Shaping a nanobody to a DUF7716 domain

A histidine is the most distinctive residue of this site, a ring that can both pack and hydrogen-bond, set on a helix with aromatic and acidic residues nearby. The target is a DUF7716 domain-containing protein from Cystobacterineae. Every structure and outcome here is a model's prediction, not a measurement.

Target sequence: MSAEKFESLGQVLLAVDEDRTYGFALYMRDGPPWLESTECMFLERDVYSGDLPEAAANNGLRYILSGSHVFQVVNNARLQRPDVGVSGLVEALSFYFRNDAFILF

Starting nanobody: QVQLQESGGGLVQAGGSLRLSCAASGSISSSNMAGWYRQAPGKQREFVAISWQDLTNYAGSVKGRFTISRDNAKNTVYLQMNSLEPEDTAVYYCNVPIGKSEYWGQGTQVTVSA

Folding the sequences together gives this model.
Amino acid sequence: MSAEKFESLGQVLLAVDEDRTYGFALYMRDGPPWLESTECMFLERDVYSGDLPEAAANNGLRYILSGSHVFQVVNNARLQRPDVGVSGLVEALSFYFRNDAFILF
Amino acid sequence: QVQLQESGGGLVQAGGSLRLSCAASGSISSSNMAGWYRQAPGKQREFVAISWQDLTNYAGSVKGRFTISRDNAKNTVYLQMNSLEPEDTAVYYCNVPIGKSEYWGQGTQVTVSA
Repeated sequence: MSAEKFESLGQVLLAVDEDRTYGFALYMRDGPPWLESTECMFLERDVYSGDLPEAAANNGLRYILSGSHVFQVVNNARLQRPDVGVSGLVEALSFYFRNDAFILF
Repeated sequence: QVQLQESGGGLVQAGGSLRLSCAASGSISSSNMAGWYRQAPGKQREFVAISWQDLTNYAGSVKGRFTISRDNAKNTVYLQMNSLEPEDTAVYYCNVPIGKSEYWGQGTQVTVSA
């Protein structure tokens, strides 16, 4: 048995790719405000049940957004600003979470 | 609350074309991102194409061959697939994120024979 590892939000946003969307989700302790350094887990989960993965439950994390949402927020930001930096990605994610809409840069 | 239904899949020879449709039961607009994803047997579901307002992006493996489009008046998203290759064989899914809810269709099978 291995423990799931915390990542920084910035690491997750920079590493999000085409293969880690549907079956994954983002888990954090709290909603915004967030920083690049905010601790999170990006975990495989049961899409149909919505059950909290064991690692998230054991660490007091809650569901924030699906991997598909995270991927689309990051790609939307990059569509608008190809050179967007990590802080811009964090801002875009926070905006989507609060507003249920994509940020306009 | 939104249901998505993909159609247009089938069996096609390599080099052929197919056009997929995704009909949404609820209203979608240009401010909603629409996407196509695919899942081959034994693989994770992967990104194919996205559309938001007038902007589009594609996975590198399909760029130049696939075109996403949408008709918001009909609540429909399309994927035109040209120059199909056997490695394009997969179940194709559409996705439209609305708020924090995740909506996916049941998928349409595309099989490309050599």

Numbering runs sequentially along each chain, not by an antibody scheme. The nanobody's CDR3 initially lies against that histidine, H69, and the target's Y96, F97 and D100. CDR1, CDR2 and the framework meet the target's helix from F71 to N76, and the framework also reaches its Y22 and acidic E18 and D19. Each design alters the incumbent, the best binder so far.

One would expect the N57->W variant to bind more weakly than the starting nanobody. This CDR2 asparagine only grazes the target's N75 and L79, and with tryptophan the complex cannot be modelled reliably. The indole may be too bulky here.

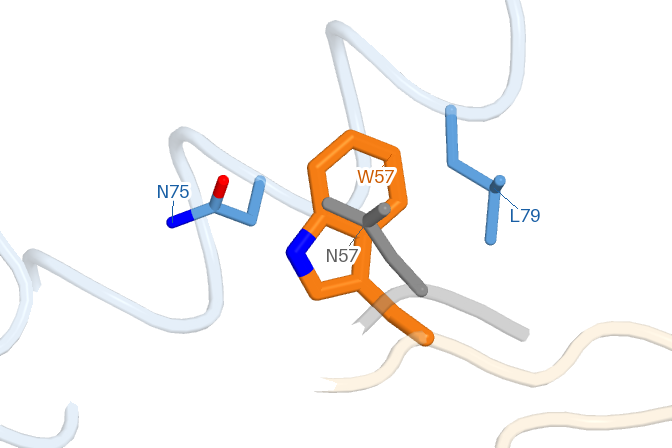
N57->W beside the target's N75 and L79, with the old side chain gray, the new one orange and target residues blue. In every panel, a dashed line is a polar contact in that particular model; some don't hold up in repeat predictions, and the text doesn't count them.

The predicted effect of G99->T, in CDR3, is detrimental. The glycine backbone hydrogen-bonds to the target's H69 and Y96, whereas threonine yields no dependable pose. A branched side chain may fit poorly in so close an approach.

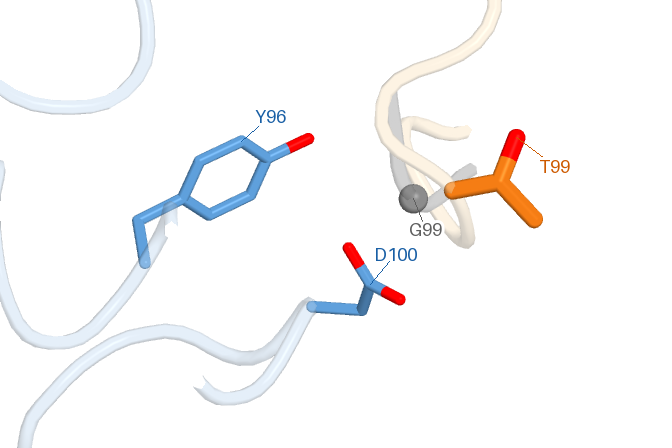
G99->T with the target's Y96 and D100.

Next come Q53->D in CDR2 with I98->H and S101->N in CDR3, and the result is a far looser predicted binder. Q53 and I98 merely brush the target's L104 and Y96, while S101 bonds to H69 through its backbone. The variant has no settled placement, and these sparse contacts do not explain why.

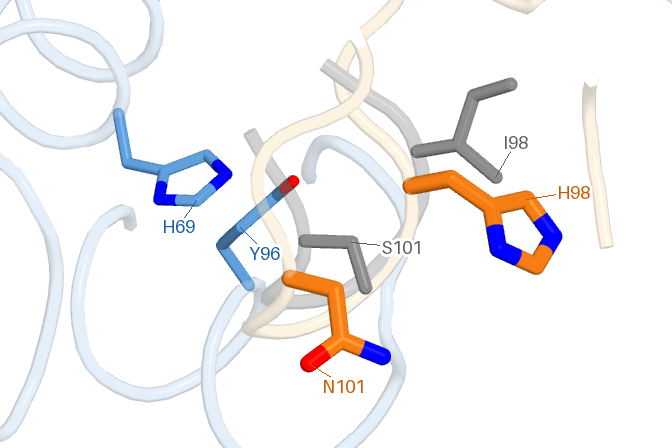
S101->N and I98->H near the target's H69 and Y96.

Introduce N57->W with the CDR3 changes N95->T and K100->Y, and predicted binding declines steeply. N95 hydrogen-bonds to the target's Q72, while K100 lies along its L65 and F97, bonds to the F97 backbone and pairs with D100. Tyrosine cannot supply that charge, but no trustworthy pose emerges, and N57->W is already costly alone.

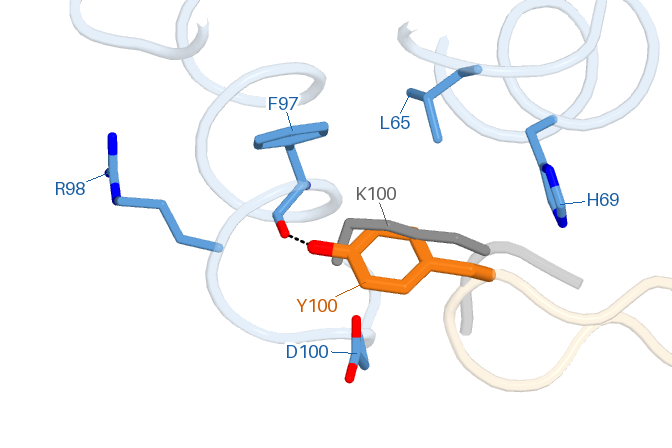
K100->Y among the target's L65, H69, F97, R98 and D100.

The S31->R variant should bind about as tightly as the incumbent. Either side chain at this CDR1 position only skims the target's F102, and some added packing elsewhere brings no clear benefit.

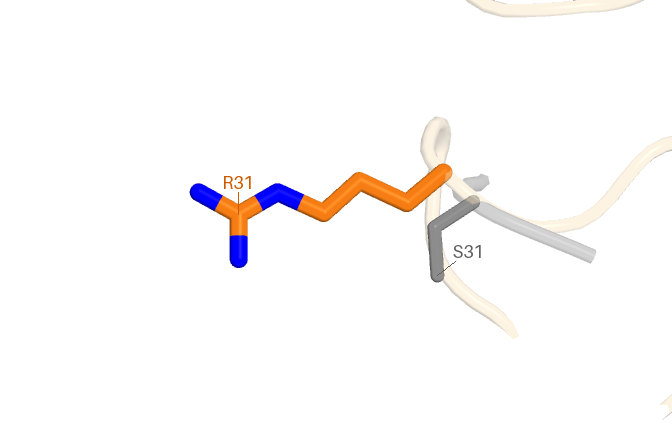
S31->R, with no target residue close enough to draw.

The computed effect of A59->R, in CDR2, is favorable. Alanine hardly reaches the target's E18, whereas arginine lies against it and forms a salt bridge with D19. A long cation suits this acidic loop, particularly with the binder's own E46 close by, and apparently outweighs the lost packing of the binder's W52 on F102. This design becomes the incumbent.

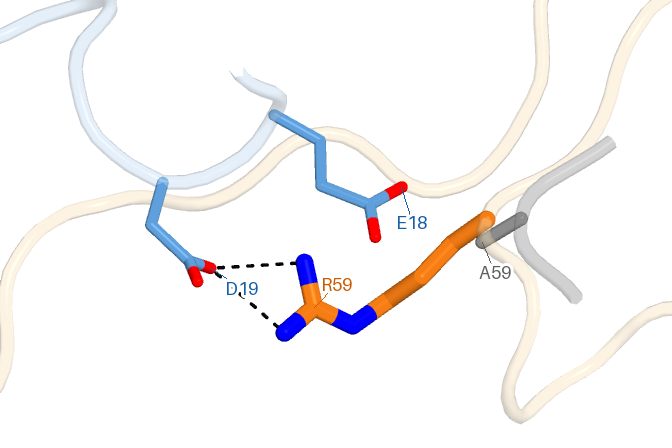
A59->R beside the target's E18 and D19.

Pairing N57->K with the reversal R59->A gives a binder predicted to be about as tight as the incumbent. Lysine keeps the hydrogen bond that N57 now makes to the target's N75, while alanine gives up the acidic loop. The lysine, or new packing on the target's F71, L79 and F102, may compensate. R59 stays.

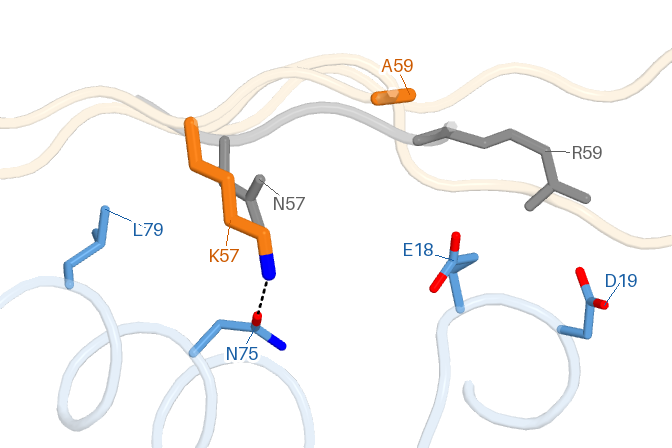
N57->K and R59->A with the target's E18, D19, N75 and L79.

Make W52->Y in CDR2, and predicted binding hardly shifts. Tyrosine still rests on the target's N76 and Q80 but no longer on L104, and the binder's G60 gains a backbone bond to E18. The smaller ring seems adequate, though tryptophan is kept.

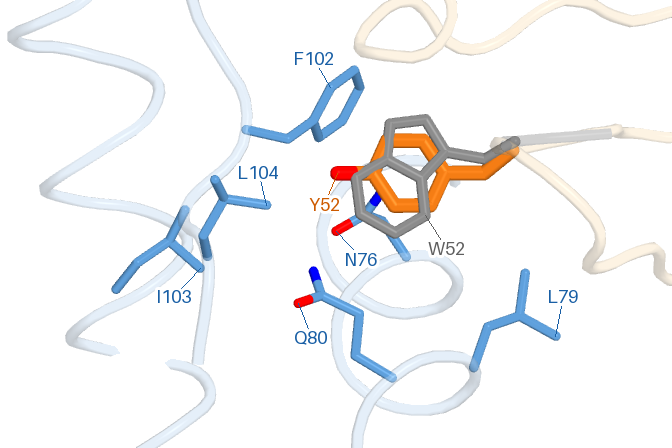
W52->Y near the target's N76, Q80, F102 and L104.

With S101->N alone, one would expect essentially unchanged binding. The backbone bond to the target's H69 fades to a glancing touch, so it seems dispensable. This suggests that the earlier triple's loss involved Q53->D or I98->H.

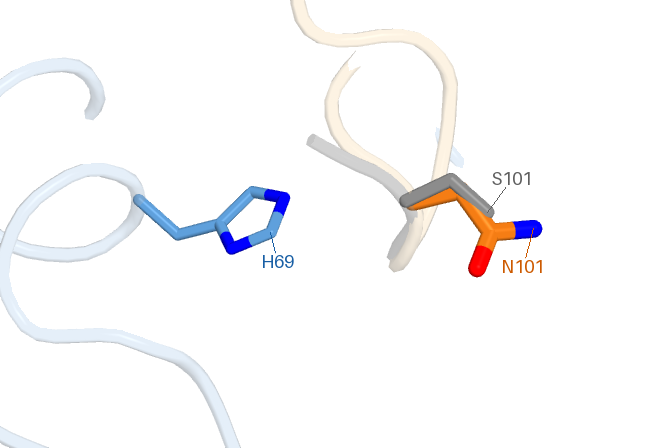
S101->N beside the target's H69.

The joint effect of M33->N in CDR1 and P97->Y and G99->M in CDR3 is predicted to be detrimental. Methionine 33 covers the target's Q72, N76 and F102, but asparagine reaches only F102. Position 97 moves from Q72 to H69, and the backbone at 99 trades H69 and Y96 for D100. The binder's Y37 and N95 also lose their bonds to Q72, so a poorer hold on that glutamine may contribute.

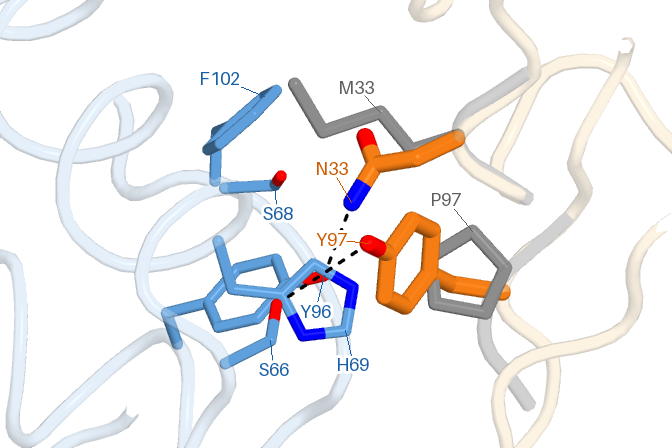
M33->N and P97->Y near the target's S68, H69, Y96 and F102, with the old binder laid onto the new pose.

Combining M33->Y and R59->N produces a much looser binder in the prediction, with no credible pose. A rigid ring may crowd the space that methionine fills against the target's Q72, N76 and F102, and asparagine cannot form the salt bridge to D19. Their shares cannot be separated.

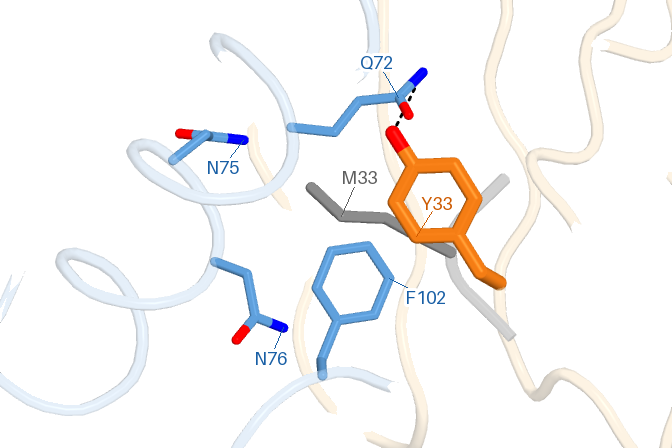
M33->Y facing the target's Q72, N75, N76 and F102.

Introduce S31->A and R59->H, and computed binding declines. Position 31 stays marginal. Histidine hydrogen-bonds to the target's E18 but, being shorter and mostly uncharged, makes no bridge to D19, and the binder's E102 slips off H69. Position 59 is the likelier cause, although the earlier design with K57 manages without arginine.

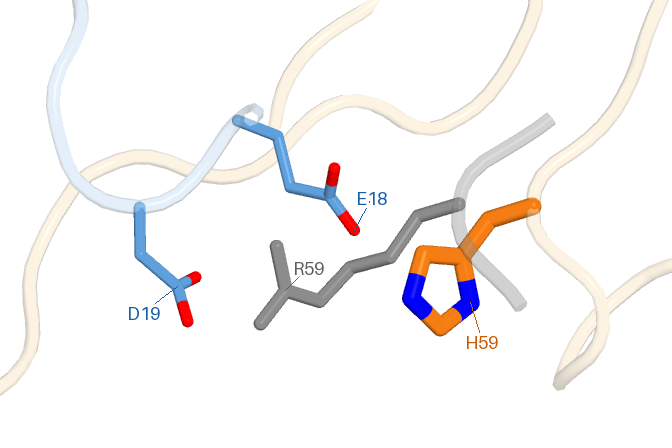
R59->H beside the target's E18 and D19.

One would expect I50->R in CDR2, with N95->S and G99->M, to bind far more weakly. I50 sits on the target's N75, N95 bonds to Q72, and G99 holds H69 and Y96. The variant cannot be placed with confidence. A charge against this uncharged stretch of helix is a plausible liability, but one of several.

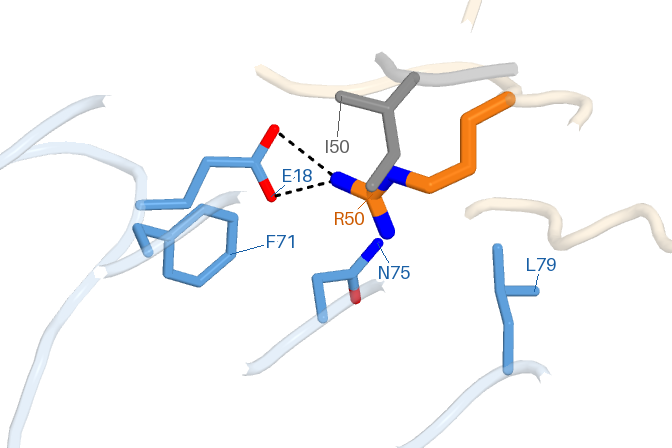
I50->R with the target's E18, F71, N75 and L79.

The modelled effect of P97->D is unfavorable. Aspartate exchanges proline's packing on the target's Q72 for a hydrogen bond to H69, while the binder's G99 and S101 lose their backbone bonds to that histidine. The carboxylate seems to displace the loop's existing grip.

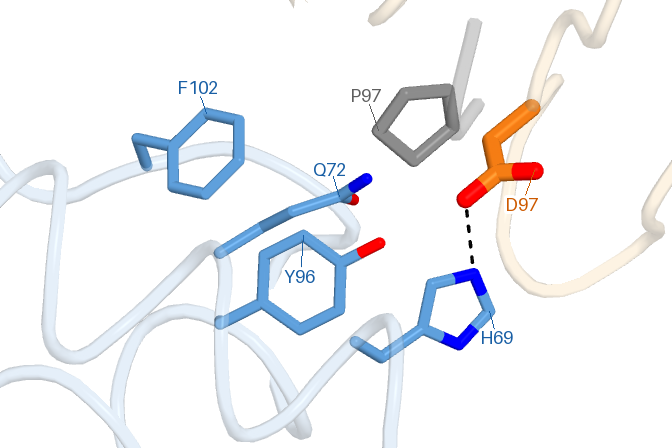
P97->D among the target's H69, Q72, Y96 and F102.

The pair I50->L and I98->T makes a tighter predicted binder. Isoleucine 50 packs only on the target's N75, whereas leucine, branching farther from the backbone, spreads across F71, Q72 and N75. Threonine only brushes Y96 and D100. The binder's P97 gains contact with F102 and its G60 with E18, while its Y37 and Q44 lose hydrogen bonds. The contacts point to leucine, but neither change is isolated, and both enter the incumbent.

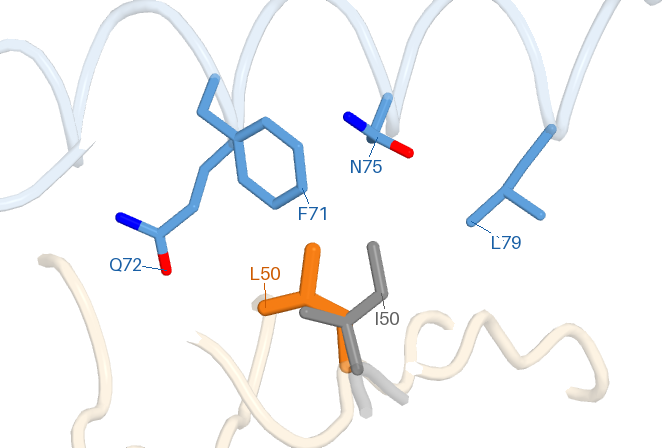
I50->L against the target's F71, Q72, N75 and L79.

Introduce M33->E with the reversals R59->A and T98->I, and predicted binding falls sharply, leaving no reliable pose. Glutamate puts a charge where methionine packs on the target's Q72, N76 and F102, and alanine surrenders the bridges to E18 and D19. Both reversals restore residues from well-placed complexes, which casts suspicion on the glutamate.

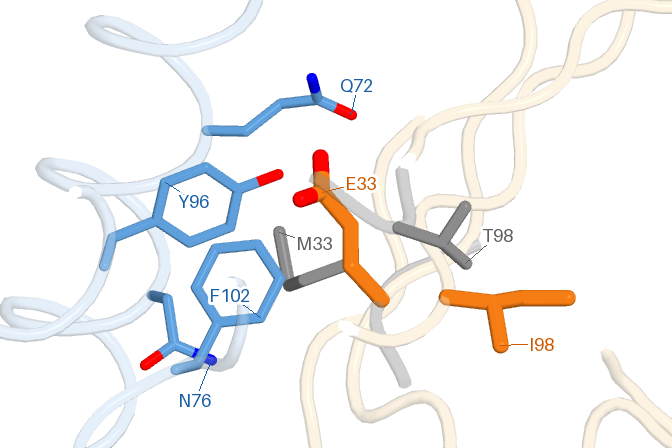
M33->E and T98->I near the target's Q72, N76, Y96 and F102, with the variant laid onto the earlier pose.

The G99->S variant is expected to bind more weakly than the incumbent. Its backbone keeps the target's Y96 but exchanges H69 for D100, against which the serine also packs. The binder's K100 loses its salt bridge to that aspartate, so in this loop the new contact may cost more than it returns.

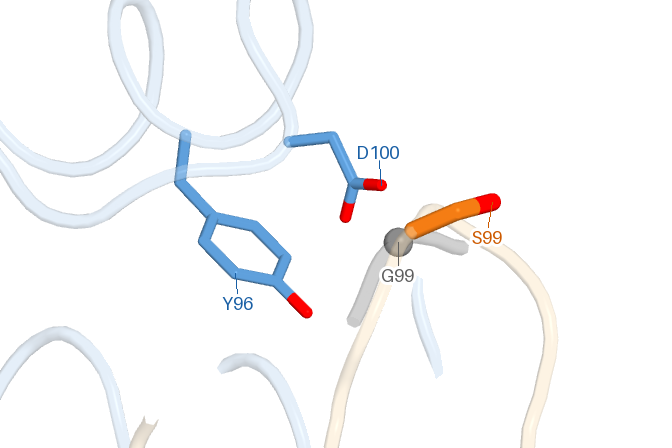
G99->S beside the target's Y96 and D100.

The predicted effect of K100->R with E102->D, both in CDR3, is detrimental. Arginine retains the target's L65 and F97 and adds a backbone bond to Y63, but loses the D100 bridge. Aspartate still pairs with the target's R45, yet drops the hydrogen bond to S66 and the packing on H69. With both charges conserved, reach and shape probably matter.

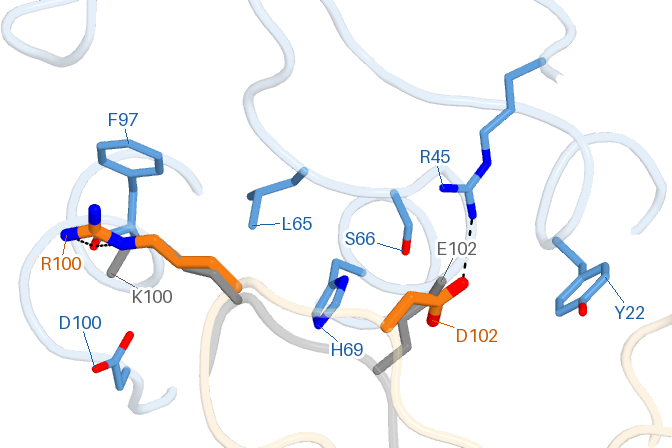
K100->R and E102->D among the target's R45, L65, S66, H69, F97 and D100.

Bringing together W52->Y, P97->M and G99->S yields a binder predicted to be tighter than the incumbent. The pose shifts. Tyrosine 52 leaves the target's N76, Q80 and L104 to pack on F102 and bond to its backbone. Position 97 moves from Q72 and F102 onto S68 and H69, and serine 99 packs on Y96 and D100, with backbone bonds to both. The binder's M33 gains Y96, and its Y37 gains Y22 and S68, while its L50 lets go of F71. Since W52->Y alone is neutral and G99->S alone unfavorable, flexible methionine may allow a seating that suits them, though it is never tested separately. All three are kept.

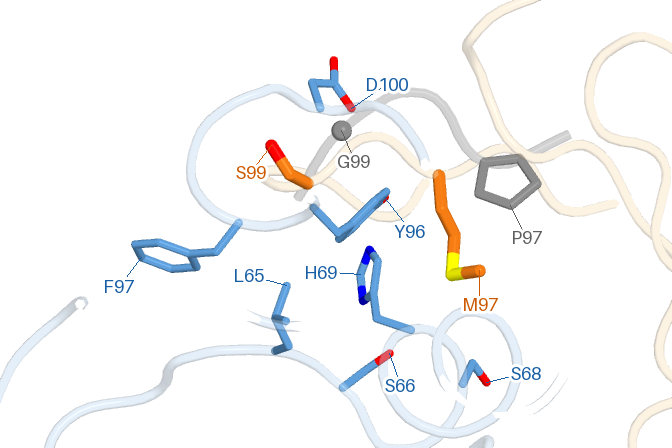
G99->S and P97->M near the target's S68, H69, Y96 and D100.

This design is the best overall, carrying I50->L, W52->Y, A59->R, P97->M, I98->T and G99->S. Its interface is modelled confidently, and its predicted binding is far better than the start's.

Final nanobody: QVQLQESGGGLVQAGGSLRLSCAASGSISSSNMAGWYRQAPGKQREFVALSYQDLTNYRGSVKGRFTISRDNAKNTVYLQMNSLEPEDTAVYYCNVMTSKSEYWGQGTQVTVSA

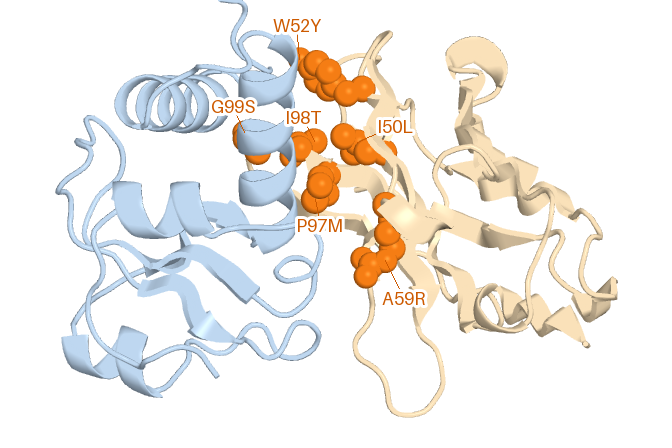
The final complex, target pale blue and binder pale orange, with side chains that differ from the start as orange spheres.

The predictions favor close packing along the target's helix, with complementary charge at the edges. At the center, that means methionine at binder position 33 against Q72, Y96 and F102, leucine at 50 on Q72, and a modest polar residue at 57 for Q72 and N75. Tyrosine 52, methionine 97 and serine 99 are favored as a set, with the backbone of threonine 98 holding H69. At the edges, arginine 59 meets E18 and D19, and glutamate 102 reaches the target's R45 and H69. The binder's framework aromatics Y37, F47 and W104 cover the target's Y22 and F71.

The predictions disfavor tryptophan at 57, aspartate at 97, and threonine or serine at 99 as lone changes. Replacing M33, putting arginine at 50 and altering K100 or E102 also fare poorly, though only in combinations, and K100 is no longer a main contact in the final pose. Positions 31 and 101 appear to offer little.